The target is an MmpS family transport accessory protein from Micromonospora.

Target sequence: MTVVYEVTGSGEADIAYFDAESDLIHVDSAKLPWRTTIRTNGASRVRLEADWVDMEYDGLLECTVTISGTGTPVVLKERSYGSIWCAPE

Starting nanobody (each chain is numbered sequentially): QVQLQESGGGLVEAGGSLRLSCLGSGLFSSLDYVGWFRQAPGKEREFVASINSYRPTINYADSVKGRFTISRDNAKNTVYLQMSSLKPEDTAVYYCAGKRRFGPKVWGQGTQVTVSS

Co-folded model of the target and the binder:
């Protein structure tokens, strides 16, 4: 099973996501657009969060989580000003 | 939740100084960012200064650099804005703000600063 995490926007954001072992991984001051791919057995947690690196920014962030490997891919997408998160629920 | 309350605003002559305080209640120490914004009549709210306690960094708007100093005292749950060399253009309602990483901003109610010529 494959999970693709993507964050888009203009500038830099702090990012947090779960890896294949369900460990929370932080990427500080990531340049956007940002993307990573997780290969998992399907038991790991799936969650992506992003936030601007400074208080002065309130621009638009978009997160996308694509889950594939068991038929039709599942795509979770959110847009928000300021902090944002994408997770299955 | 954190609640923020500003104080210390008032009328001051140009060239004067003023110290604003922002008292936090609740989980103040959980805020990763604290800062000051201001809004003059008929204008959009604008950034003044912030402390990012995570990196750490302190940021100022260009219009206040060298004149204003932000500081934070976690023991007193307080953020300060020391203002000096005040200009009539600094006249505004000043707002304290705070946030956790990945969380929304929380705002105070504002304190008026008026700089007379």
């Amino acid at each position: 099973m494959t999970v693709v995490y993507e964050v888009t926007g203009s500038g830099e954001a702090d990012i947090a996501y779960f890896d294949a072992e369900s460990d929370l991984i932080h990427v500080d001051s990531a340049k956007l657009p940002w993307r990573t791919t997780i290969r998992t057995n399907g038991a790991s947690r799936v969650r992506l969060e992003a936030d601007w690196v400074d208080m002065e920014y309130d621009g638009l962030l978009e997160c996308t989580v694509t889950i594939s490997g068991t038929g039709t891919p599942v795509v979770l997408k959110e847009r928000s000003y300021g902090s944002i998160w994408c997770a299955p629920e | 939740q954190v609640q923020l309350q500003e104080s210390g605003g008032g009328l001051v002559e140009a060239g004067g100084s003023l110290r604003l305080s922002c008292l936090g209640s609740g989980l103040f120490s959980s805020l990763d960012y604290v800062g000051w914004f201001r809004q003059a009549p008929g204008k959009e709210r604008e950034f003044v200064a912030s402390i990012n306690s995570y990196r750490p960094t302190i940021n100022y708007a260009d219009s206040v650099k060298g004149r204003f100093t932000i500081s934070r005292d976690n023991a007193k749950n307080t953020v300060y804005l020391q203002m000096s060399s005040l200009k009539p253009e600094d006249t505004a309602v000043y707002y304290c703000a705070g946030k956790r990483r990945f969380g929304p901003k929380v705002w105070g109610q504002g304190t008026q600063v008026t700089v007379s010529s």

All structures and changes in binding described here come from computation, and none has been measured.

What does F102->V, in the binder's CDR3, do to binding?

Prediction: Predicted affinity is much lower. The binder's F102 lies across target strand residues D14, I15, A16, E49, A50 and D51, and its backbone hydrogen-bonds to D51. With valine, no reliable complex emerges, perhaps because the short side chain cannot cover this patch.

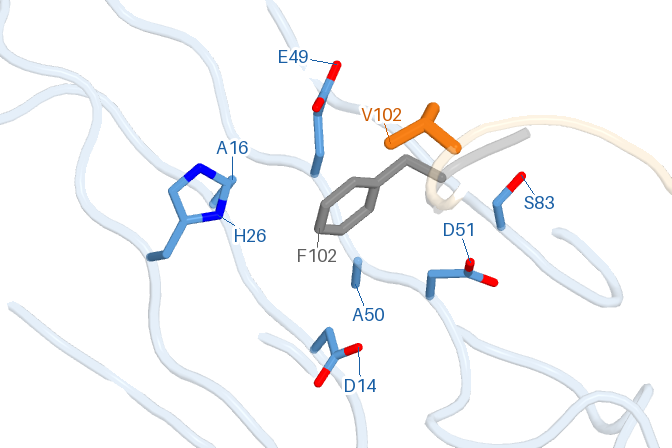
F102->V overlaid on the earlier pose, with the old side chain gray, the new one orange, and target residues including A16, E49 and D51 blue. Here and below, any dashes link polar atoms that lie close in one sampled model; the text follows the consensus of the predictions, so the two can differ.

How does K99->R + F102->I fare?

Prediction: The pair is computed to be strongly unfavorable. In CDR3, K99 forms a salt bridge with target D51. Arginine keeps the charge but changes its reach, while isoleucine removes the ring at 102. The candidate cannot be placed with confidence, and the two effects cannot be separated.

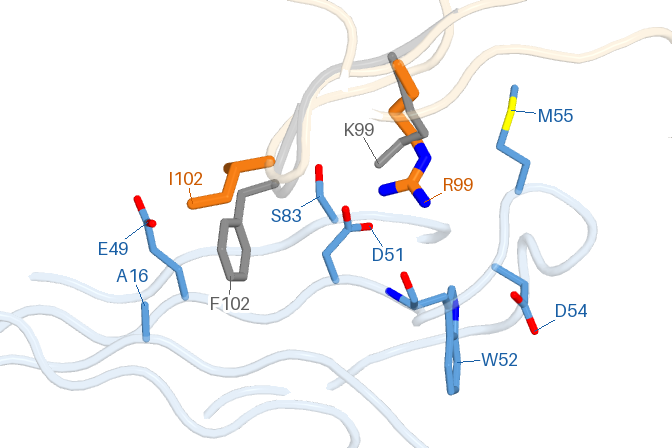
K99->R + F102->I overlaid on the earlier pose, near target A16, D51 and M55.

What follows from K105->H in CDR3?

Prediction: Predicted binding is greatly reduced. K105 rests against target M55, hydrogen-bonds to its backbone and pairs with target D58. Histidine, shorter and mostly neutral, probably cannot do all this, and the binding mode becomes uncertain.

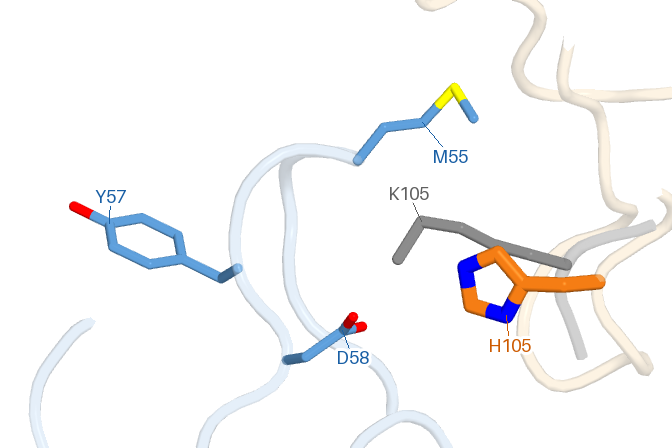
K105->H overlaid on the earlier pose, beside target M55, Y57 and D58.

What happens with F102->P?

Prediction: This candidate underperforms in silico and yields no dependable complex. Proline lacks both the aromatic ring and a backbone NH, and it constrains the loop, any of which could disturb the fit on the target's strands.

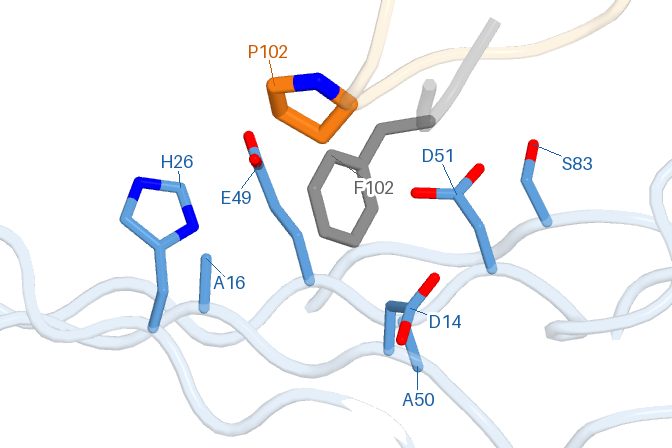
F102->P among target residues including D14, A16, E49 and D51.

How does G98->I, at the base of CDR3, compare with the start?

Prediction: The edit is expected to enhance affinity, and it enters the working design. Both glycine and isoleucine only graze target M55, so the contacts do not explain the gain.

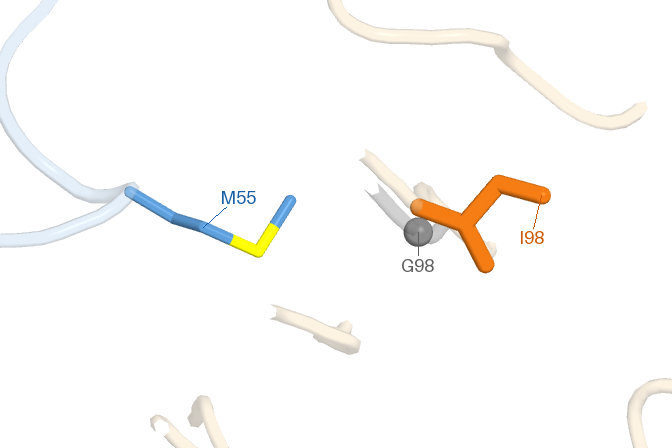
G98->I beside target M55.

With I98 in place, what does R100->H + F102->I do?

Prediction: It underperforms by a wide margin in silico. The binder's R100 only brushes target D51, whereas F102 covers the strands and makes backbone hydrogen bonds to target D51 and S83. No trustworthy arrangement is found. Losing the ring is a plausible cause, though neither edit is tested alone.

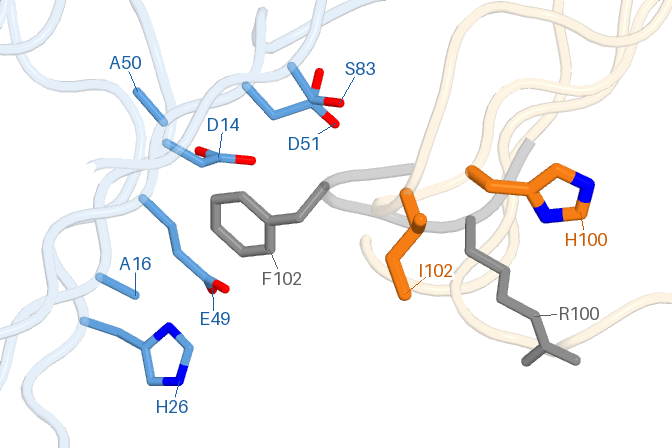
R100->H + F102->I overlaid on the earlier pose, near target A16, D51 and S83.

What is the effect of Y33->E + Y54->F, in CDR1 and CDR2 respectively?

Prediction: Predicted binding is improved, and both edits join the working design. Y33 leans on target M55; E33 keeps that contact, hydrogen-bonds to the M55 backbone and also meets target D54, despite their like charges. F54 stays against target D28 but gives up the tyrosine's hydrogen bond. Elsewhere, binder N52 gains a hydrogen bond to target D54, binder R55 gains one to the target's V53 backbone, and binder K99 now reaches M55. A closer fit along this target loop may outweigh the repulsion, but neither edit can be credited alone.

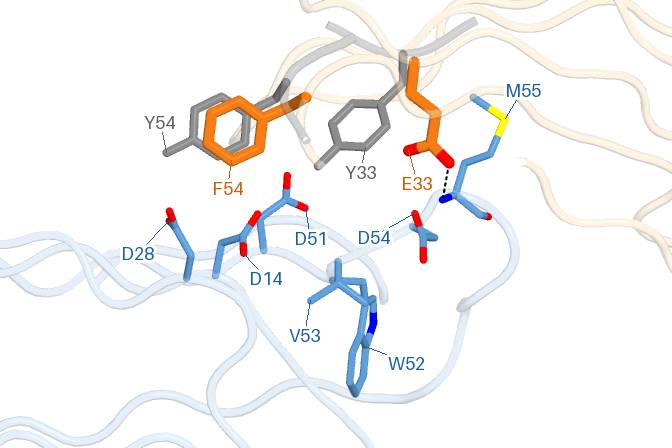
Y33->E + Y54->F with target residues including D28, D54 and M55.

How does binding respond to G103->L in CDR3?

Prediction: Predicted affinity is lower. G103 lightly contacts target D51 and S83, and leucine only S83. The neighboring binder F102 gains contact with target A16 but loses its backbone hydrogen bond to S83, suggesting that glycine permits a useful loop shape.

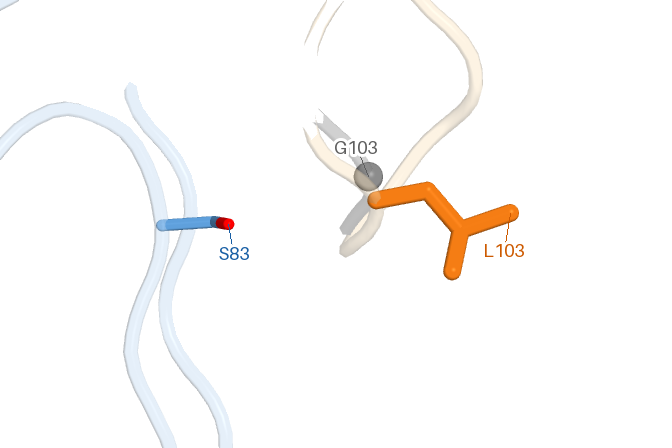
G103->L beside target S83.

What does the charge reversal K99->E do?

Prediction: It is expected to reduce affinity sharply. K99 pairs with target D51 and lies against target M55. Glutamate would likely be repelled by D51, and the candidate has no well-defined placement.

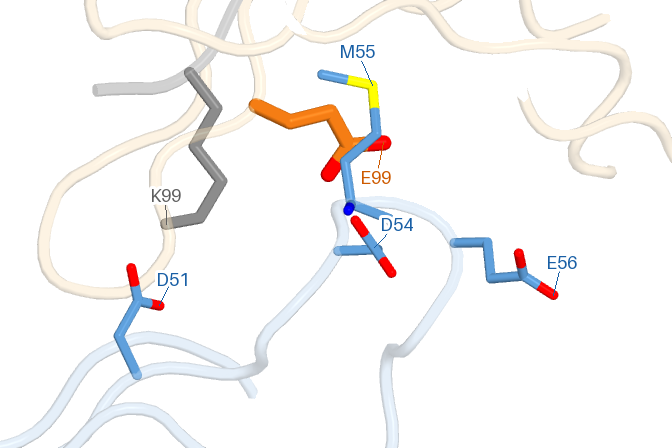
K99->E overlaid on the earlier pose, near target D51, D54, M55 and E56.

What comes of adding a hydroxyl through F102->Y?

Prediction: The edit is computed to be highly unfavorable. In the working design, F102 sits on target D14, E49, A50 and D51; with tyrosine, no convincing complex forms. An aromatic ring alone seems insufficient, and the hydroxyl may be crowded or costly to bury.

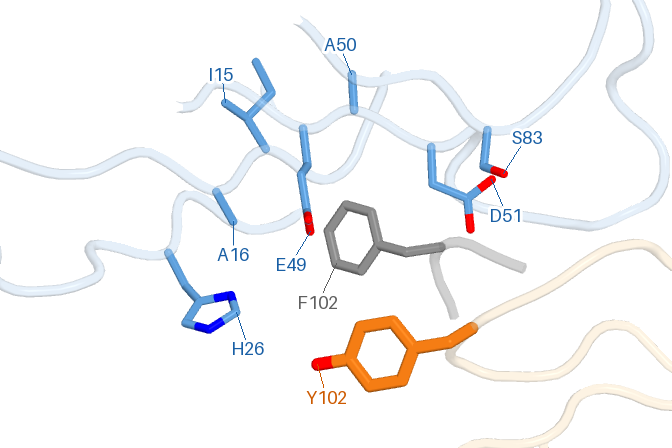
F102->Y overlaid on the earlier pose, near target I15, A16, E49 and D51.

How does N52->Y + N59->H, both in CDR2, turn out?

Prediction: Predicted binding is much reduced. Y52 keeps the asparagine's hydrogen bonds to target D54 and the V53 backbone, and H59 presses on D54, which N59 only skims. However, binder F54 leaves target D28, and binder R55 loses its salt bridge to target D14 and its bond to the V53 backbone. The added bulk may displace CDR2.

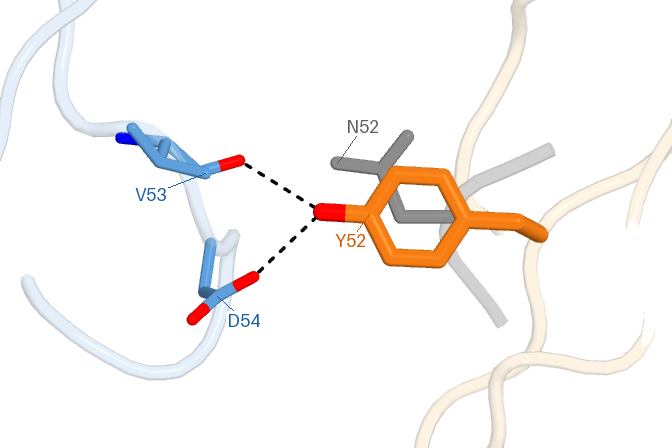
N52->Y beside target V53 and D54.

What about F54->G + R100->S?

Prediction: This candidate falls far behind the working design in silico, with no secure position on the target. The edits remove the ring that meets target D28 and a positive charge near target D51. Either loss could matter, as could glycine's flexibility.

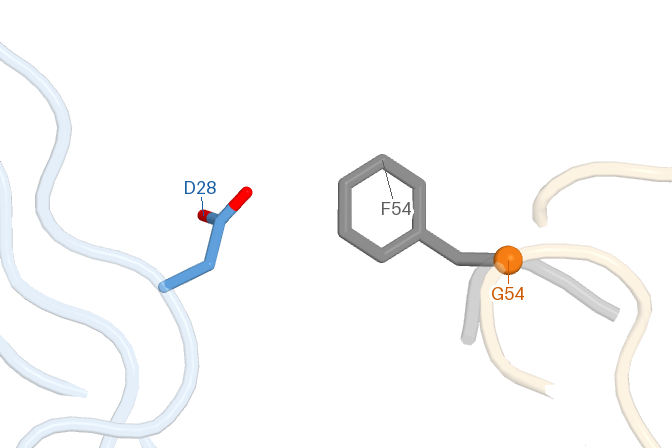
F54->G overlaid on the earlier pose, beside target D28.

Where does R101->W, in CDR3, leave binding?

Prediction: Predicted affinity is far lower. R101 forms salt bridges with target D14 and D28. Tryptophan offers bulk without charge, which probably explains why a credible complex is no longer found.

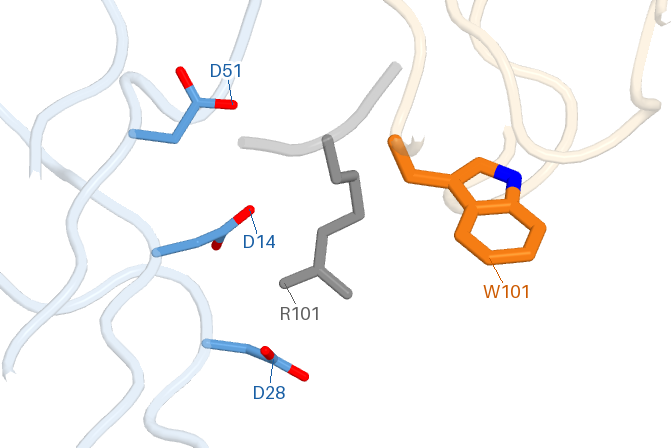
R101->W overlaid on the earlier pose, near target D14, D28 and D51.

What results from R55->Y + P104->Q?

Prediction: Together they are expected to reduce affinity greatly. In CDR2, R55 pairs with target D14 and hydrogen-bonds to target S29 and the V53 backbone. In CDR3, P104 hardly reaches target S83 but may stiffen its own loop. The new contacts are uncertain, and either edit could be responsible.

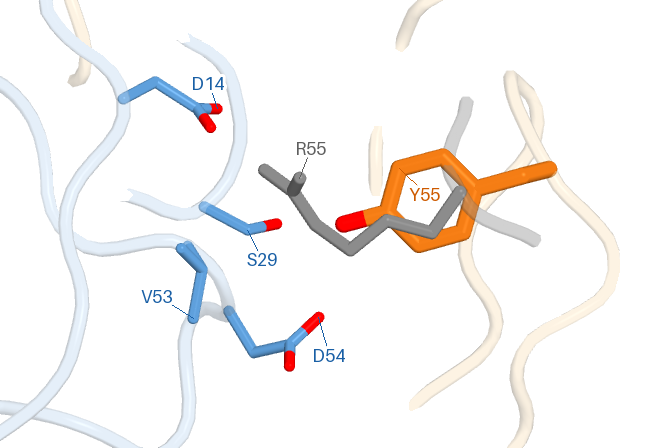
R55->Y overlaid on the earlier pose, near target D14, S29, V53 and D54.

How does N59->W fare?

Prediction: It underperforms badly in silico, leaving the bound arrangement unresolved. N59 makes only glancing contact with target D54 and E56, so lost contacts explain little. Tryptophan may simply be too large here.

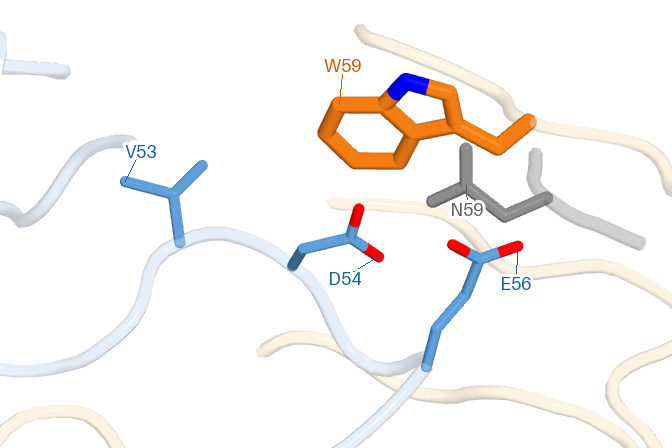
N59->W near target V53, D54 and E56.

What does I98->G, restoring the starting residue, do now?

Prediction: The candidate outperforms the working design in silico and replaces it. Position 98 still only grazes target M55. Binder F102 gains contact with target A16, while binder K105 loses its hydrogen bond to the M55 backbone. The opposite edit is favored before E33 and F54 arrive, so context may matter, but the contacts give no clear explanation.

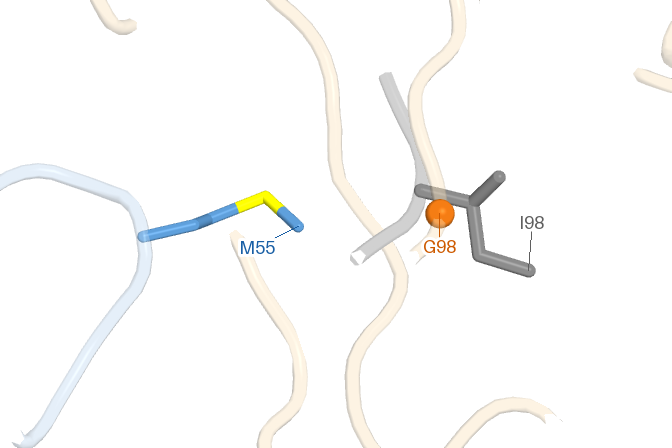
I98->G beside target M55.

What is the outcome of E33->T + A97->G?

Prediction: The combination is computed to be very unfavorable and is not kept. T33 still touches target M55 but lacks the glutamate's bond to its backbone and the contact with target D54. In CDR3, A97 rests on M55, whereas glycine makes no lasting contact. The binder also loses F54's contact with target D28, R55's bond to the target's V53 backbone and T57's bond to target D54. Either edit may loosen the hold on this loop.

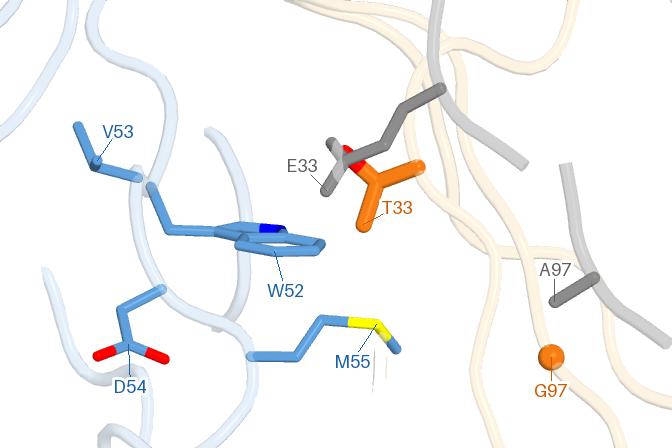
E33->T + A97->G near target W52, V53, D54 and M55.

The best design overall is the start with Y33->E + Y54->F. Its predicted affinity is far higher than the start's, and its interface is modelled with moderate confidence.

Final sequence: QVQLQESGGGLVEAGGSLRLSCLGSGLFSSLDEVGWFRQAPGKEREFVASINSFRPTINYADSVKGRFTISRDNAKNTVYLQMSSLKPEDTAVYYCAGKRRFGPKVWGQGTQVTVSS

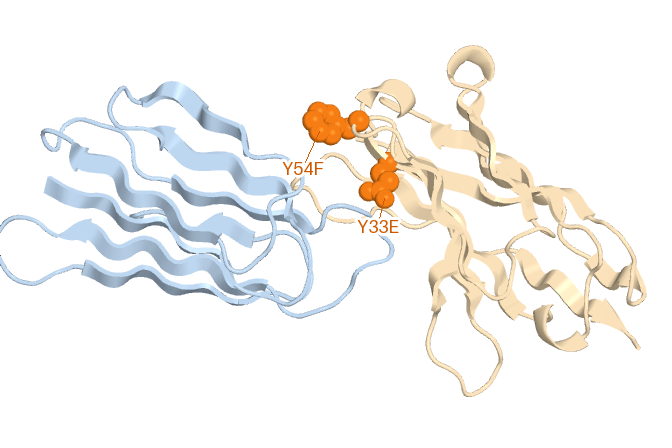
The whole final complex, with the target pale blue, the binder pale orange, and the changed side chains E33 and F54 as orange spheres.

The predictions favor a binder that meets this acidic surface with positive side chains: K99 for target D51, R101 for target D14 and D28, and probably R55 for D14. They favor phenylalanine at binder position 102 to cover the target's strands, with glycine beside it at 103. Target M55 is surrounded by binder E33, F37, S50, A97, K99 and K105, while the small polar N52 and T57 of the binder hydrogen-bond to target D54. E33 and F54 are favored as a pair, and position 98 shows no consistent preference.

The predictions argue against replacing F102, even with tyrosine, against removing the positive charge at binder positions 99, 101 or 105, and against adding bulk at 59 or 103.